The starting design was a 71-residue helical minibinder set against a CRISPR associated protein Cas6 C-terminal domain-containing protein from Mesotoga. Nothing here was measured in a lab: every structure and every effect on binding is a computational prediction.

The target sequence: MTADGRKKTYFCNPAEKDFAIQIQENLNRKASALGNSGRARESFSFKLVSRPAQRIVKYKDFTQIAWDFRFELNAGPELISIAYYWGLGSKNAQGFGMIEISERSQLKLTGERSFIRMSLIRIQRVPKT

The starting binder: SEEEFLRYSLKRLEESDDSKELYEIFKKVAKKFVPPEYYEEMVEKAKKNPKRDKEEMIVIIKMLIRRVENQ

The predicted pose of the binder on its target:
Amino acid sequence: MTADGRKKTYFCNPAEKDFAIQIQENLNRKASALGNSGRARESFSFKLVSRPAQRIVKYKDFTQIAWDFRFELNAGPELISIAYYWGLGSKNAQGFGMIEISERSQLKLTGERSFIRMSLIRIQRVPKT
Amino acid sequence: SEEEFLRYSLKRLEESDDSKELYEIFKKVAKKFVPPEYYEEMVEKAKKNPKRDKEEMIVIIKMLIRRVENQ
Repeated sequence: MTADGRKKTYFCNPAEKDFAIQIQENLNRKASALGNSGRARESFSFKLVSRPAQRIVKYKDFTQIAWDFRFELNAGPELISIAYYWGLGSKNAQGFGMIEISERSQLKLTGERSFIRMSLIRIQRVPKT
Repeated sequence: SEEEFLRYSLKRLEESDDSKELYEIFKKVAKKFVPPEYYEEMVEKAKKNPKRDKEEMIVIIKMLIRRVENQ
């Protein structure tokens, strides 16, 4: 039996409207770990630019569900930098949610707005503890 | 102090155009302040093109300075 013993909160299908909110909350938690408390009201948008593809990934003794998709992210420079270095979602140390930028011509770290276009990313659905 | 280290690191990073120096500065900062479970992925990404990613590195170090100032 794992520590959680049962399914809990998880990231939804990337095509669902709640997914963008989950990504924003995840990035804000990561930013808070680095001491960023002053930028909560910045503009945020997350937009799929490809159809998400579900992947079944085996890890040790259990099966995990992950998603591959391309997206555009528009956020303040702090959240963009967090997404770039730490990734999106959970289990980043296992390689999930890591971002590759496909076009850098629109990456701008001012105070007004930034966005990133990505070629491929995986986000694992994980019970929230 | 941690604040002195971070501010010195920021100044050297802002002044440098040397990829190896930029990476090494950022790696030292990450080793000390980034949670261990995220350290390897972060430094692997920074290693690819430190000169291109200089602005993102600056943002991260400034965030860490704010954290230390509030302690």

The binder's fourth helix lay along the target, with E56, V59, I60 and M63 covering a surface that included the target's P77, E78, S81, I82 and Y85. Binder residues F26, V34, Y38 and M42 gathered around the target's Y85 and W86, while K45, R52 and D53 made hydrogen bonds at its Y84. Farther along the fourth helix, R66 formed a salt bridge with the target's E78.

The first candidate changed M to L at position 57, in the fourth helix, and left a weaker predicted binder. M57 had only grazed the target's Y85, yet with leucine there the binder could not be placed reliably. So light a contact does not explain the result.

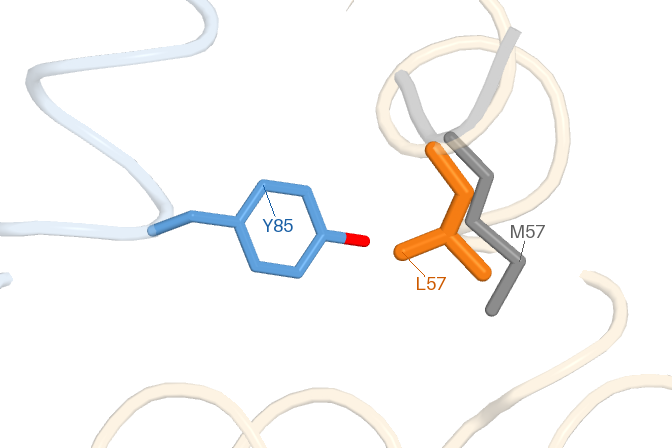
M to L at position 57 near the target's Y85, with the old side chain in gray, the new one in orange and the target in blue. Here and below, any dashes link polar atoms that lie close in one sampled model; the description keeps to bonds found in a majority of the models.

The variant with N to D at loop position 49 was predicted to bind more strongly than the starting design. Neither residue held a lasting contact with the target, so the interface offers no explanation, although an added charge can act at a distance or steady a loop. D49 was carried forward.

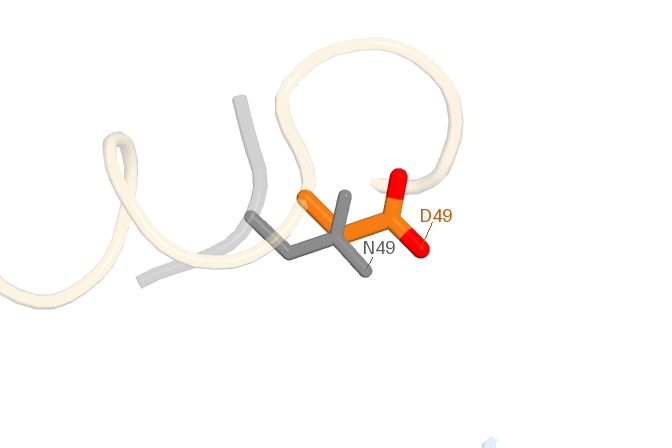
N to D at position 49, with no target residue close enough to draw.

Next came V to L at loop position 34 with A to S at position 46 in the third helix, which the model suggested would loosen binding greatly. V34 had rested against the target's W86, and A46 had brushed its Y85. The candidate had no reliable placement, and the effects of the two mutations could not be separated.

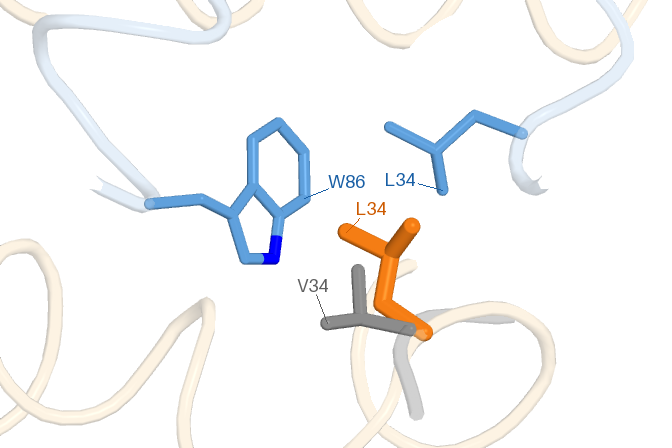
V to L at position 34 near the target's L34 and W86, with the variant laid onto the earlier design's pose.

With M to S at position 42, in the third helix, the complex was likely looser than with the best design so far. Methionine had lain against both Y85 and W86 of the target. Serine hydrogen-bonded to W86 instead, apparently a poor trade for a long, nonpolar side chain covering aromatic rings.

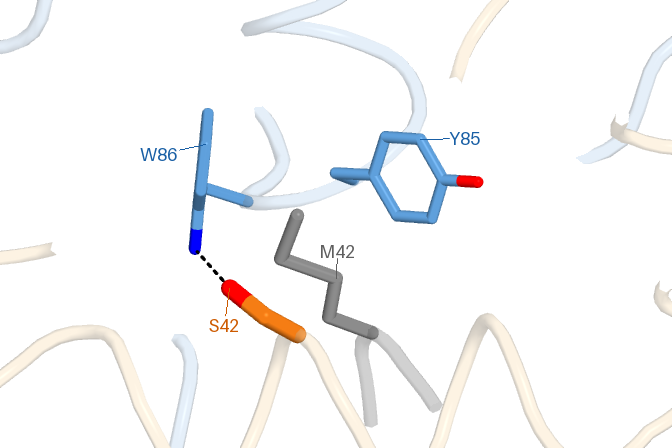
M to S at position 42, beside the target's Y85 and W86.

Changing F to Y at position 26, in the second helix, weakened predicted binding. Phenylalanine had leaned on the target's Y85, but tyrosine kept no stable contact, and the binder's M57 settled against Y85. The added hydroxyl may be hard to accommodate in this nonpolar spot.

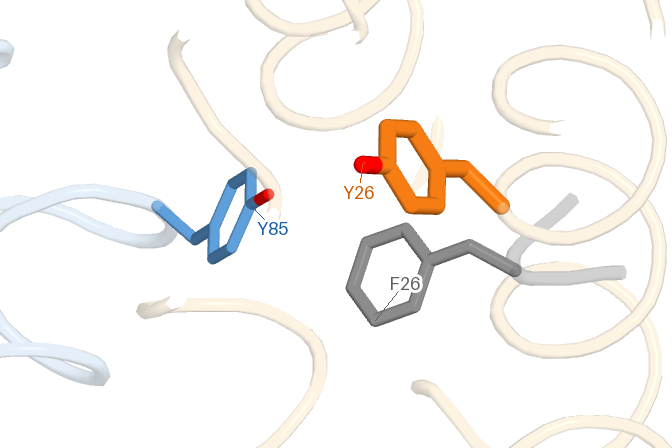
F to Y at position 26, near the target's Y85.

The candidate with D to H at position 53, in the fourth helix, was a much stronger predicted binder. Aspartate had touched and hydrogen-bonded to the target's Y84 and formed a salt bridge with its R104. Histidine kept the Y84 interactions, added packing against Y85 and I101, and made a backbone hydrogen bond to Y85. A ring that can both pack and hydrogen-bond seems well suited to these tyrosines.

Elsewhere, the binder's E41 reached the target's N92 and A93, and P35 replaced V34 against W86. Both D53's and E56's salt bridges to R104 were gone, but this became the best design so far.

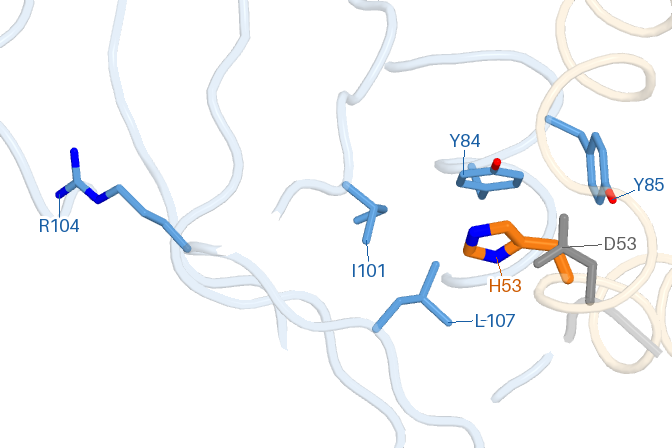
D to H at position 53, among the target's Y84, Y85, I101, R104 and L107.

With H53 in place, modelling suggested that F to Y at position 26 would loosen binding sharply. The contact with the target's Y85 vanished again. The binder's E41 also left N92 and A93, and K45 moved its hydrogen bond from the backbone of the target's I99 to that of Y84.

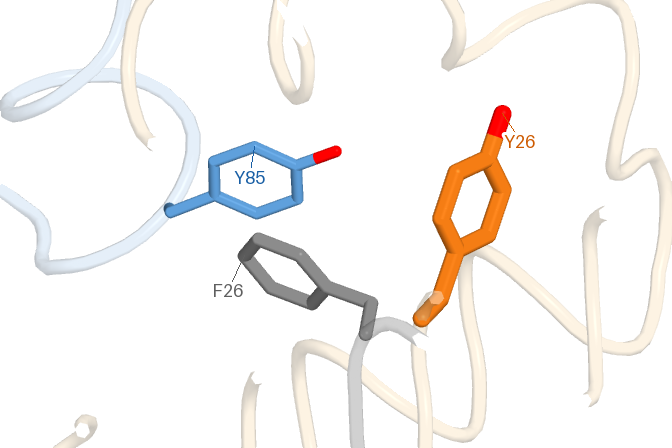
F to Y at position 26, shown with the target's Y85.

The complex with E to L at position 56, in the fourth helix, was likely looser. Glutamate had fitted against the target's S81, Y85, L107 and L109, and leucine kept these while adding Y84. However, the binder's E41 lost N92 and A93, and H53 lost its backbone hydrogen bond to Y85. Nonpolar neighbors made leucine look reasonable, but glutamate's charge or unbranched stem may help seat the binder.

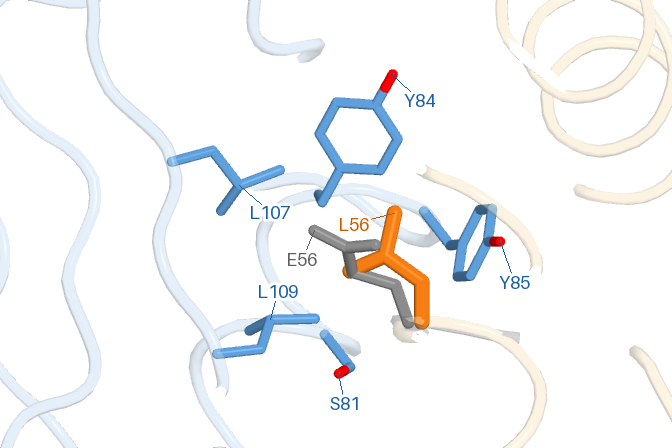
E to L at position 56, with the target's S81, Y84, Y85, L107 and L109.

Pairing E to I at position 56 with V to T at position 59 left a far weaker predicted binder. Isoleucine touched the same target residues as leucine had, with the same losses at the binder's E41 and H53. Threonine, one helical turn along, kept valine's contacts with the target's P77, E78 and S81. This candidate alone could not show which mutation was responsible.

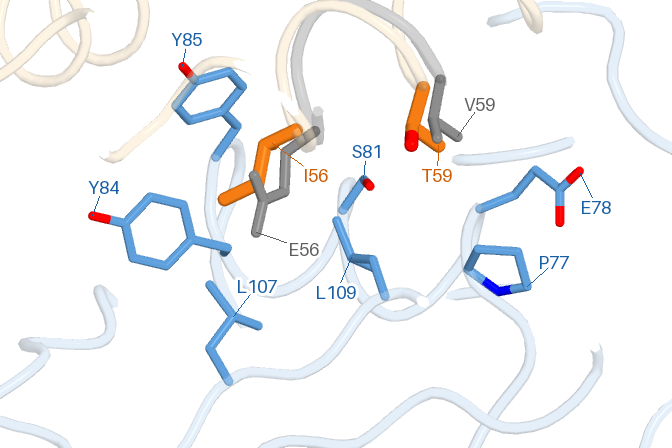
E to I at position 56 and V to T at position 59, with the target's P77, E78, S81, Y84, Y85, L107 and L109.

On its own, E to I at position 56 was also predicted to bind far more weakly than the best design so far. The contacts shifted just as in the pair, so isoleucine was enough to cause a large drop. Its branch close to the backbone suits helices poorly, which may explain why it fared worse than leucine.

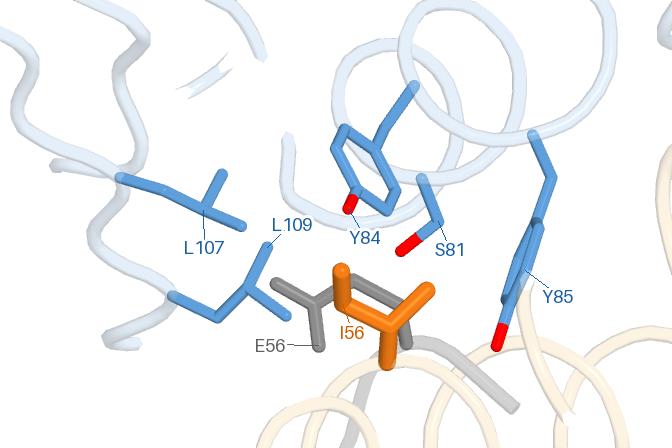
E to I at position 56, with the target's S81, Y84, Y85, L107 and L109.

The model suggested that E to Q at position 41, in the third helix, together with E to D at position 55, in the fourth, tightened binding. E41 had touched the target's N92, A93 and M98, whereas neutral glutamine kept only N92. Position 55 just skimmed L109 either way. The binder's V34 returned to W86, and R67 shifted its hydrogen bond from the backbone of the target's A33 to that of L34. These changes give no clear reason for the gain, and neither mutation can take the credit alone. Both were kept.

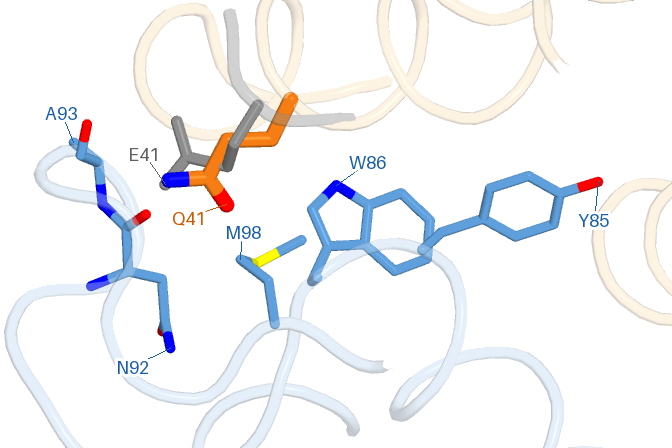
E to Q at position 41, near the target's Y85, W86, N92, A93 and M98.

With D to H at position 55 and R to S at position 66, both in the fourth helix, the complex was likely looser. R66 had paired with the target's E78, despite sitting near the like-charged R39, and serine held on to nothing. H55 grazed R104 rather than L109, while the binder's E56 left L107 and L109 for a salt bridge with R104. Losing the E78 pairing may have mattered, but it was not tested alone.

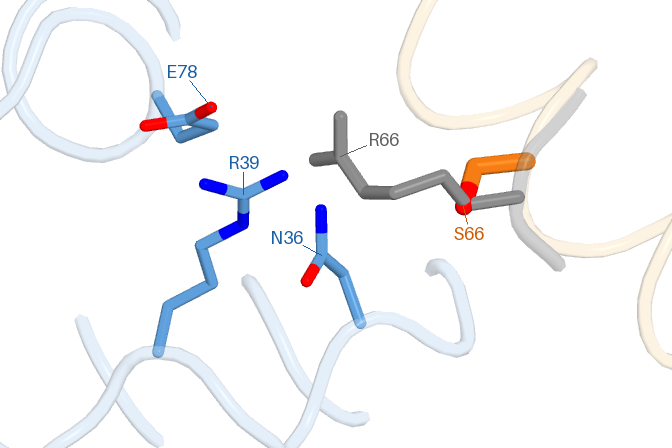
R to S at position 66, near the target's N36, R39 and E78.

Changing K to R at loop position 48 left predicted binding about the same. Both residues formed a salt bridge with the target's E100, suggesting that either positive side chain serves. The design kept its lysine.

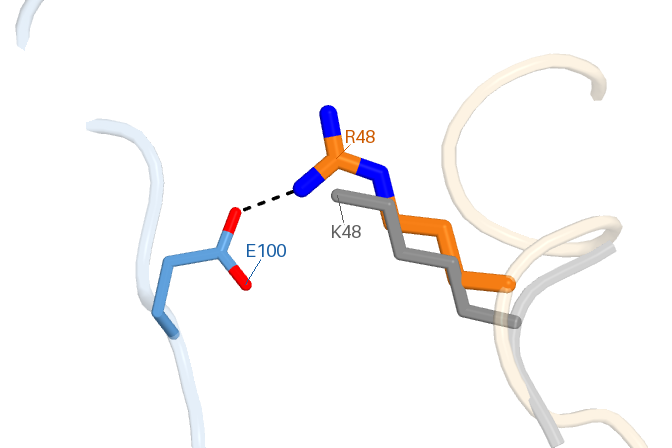
K to R at position 48, beside the target's E100.

The candidate combining F to Y at position 26 with E to P at position 56 was a much weaker predicted binder. Y26 again lost the target's Y85. Proline traded S81 for Y84, and the binder's Q41 and R67 let go of N92 and L34, respectively. Proline tends to disrupt helices, but its share of the drop was unclear with Y26 present.

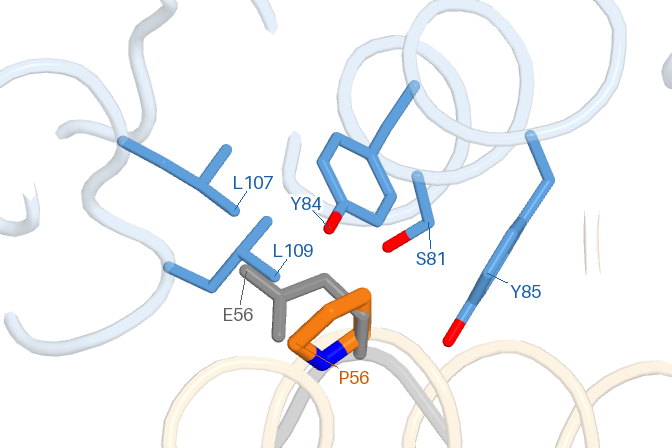
E to P at position 56, with the target's S81, Y84, Y85, L107 and L109.

Applied alone to the same design, F to Y at position 26 loosened modelled binding greatly, so that large drop needed no proline. Once more, tyrosine gave up the target's Y85 and the binder's M57 moved against it.

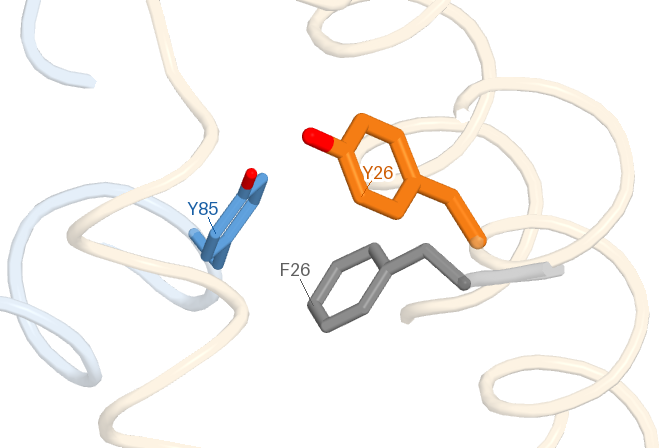
F to Y at position 26, drawn with the target's Y85.

With M to F at position 57, the complex was likely far looser. Phenylalanine pressed against the target's Y85, which methionine had only brushed, so extra contact was no guarantee of improvement. Since leucine had also lost ground here, methionine's slim, flexible chain may fit where branched or ring-shaped ones do not.

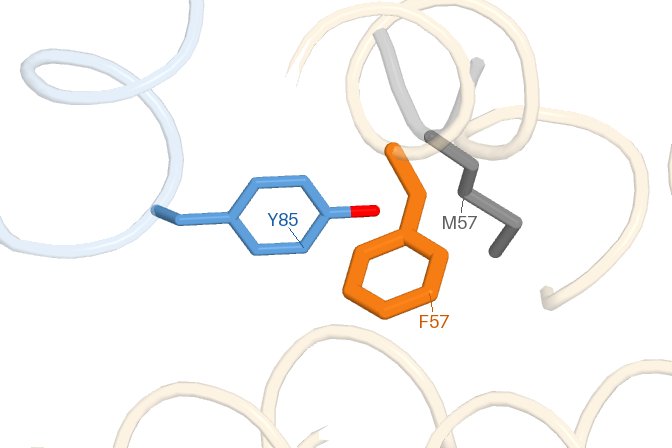
M to F at position 57, beside the target's Y85.

Combining V to A at position 59 with R to Y at position 66 left a much weaker predicted binder. The smaller alanine kept the target's P77 but lost E78 and S81. Tyrosine lay against R39 and gave up the E78 salt bridge, while the binder's E56 again swung from L107 and L109 toward R104. Either mutation, or both, could be responsible.

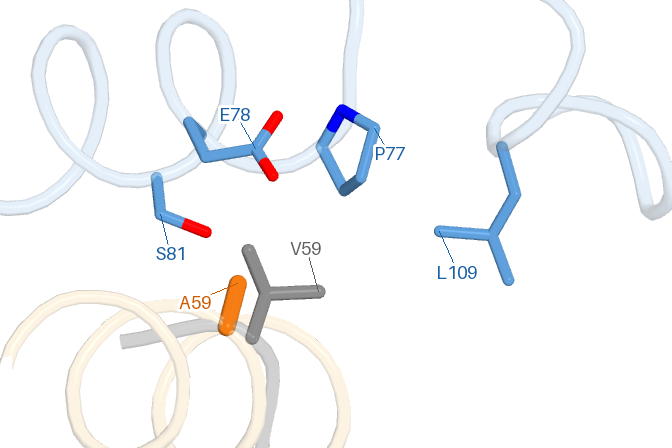
V to A at position 59, near the target's P77, E78, S81 and L109.

The best design overall carried Q41, D49, H53 and D55. It was predicted to bind far better than the start, with a confidently modelled interface.

Its sequence: SEEEFLRYSLKRLEESDDSKELYEIFKKVAKKFVPPEYYEQMVEKAKKDPKRHKDEMIVIIKMLIRRVENQ

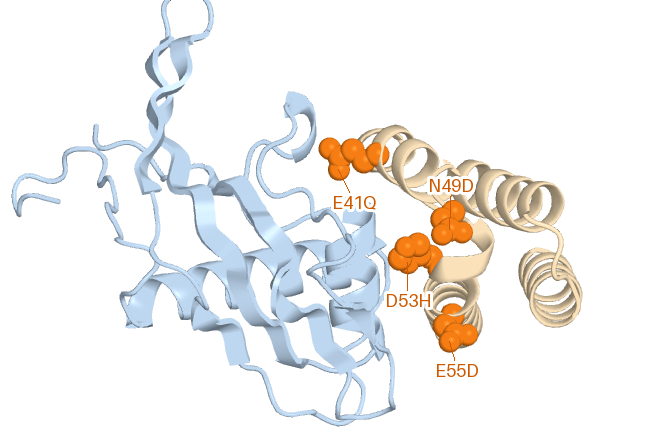
The final complex, with the target in pale blue, the binder in pale orange and side chains that differ from the start as orange spheres.

Against this target, the predictions favor nonpolar cover for its Y85 and W86, supplied by the binder's F26, V34, Y38, M42 and I60. At position 53 they favor histidine, which packs and hydrogen-bonds at the target's Y84 and gave the only large gain. They prefer glutamate at 56 and methionine at 57, and accept either lysine or arginine at 48, opposite the target's E100. The binder's K45, V59, M63, R66 and R67 complete the main interface, though none was varied alone. D49 and the Q41 and D55 pair are favored without a clear structural reason.

The predictions argue against tyrosine at 26, serine at 42, leucine or isoleucine at 56, and leucine or phenylalanine at 57. The target's aromatic patch seems to reward a particular fit, since simply adding nonpolar contact around it repeatedly weakened predicted binding.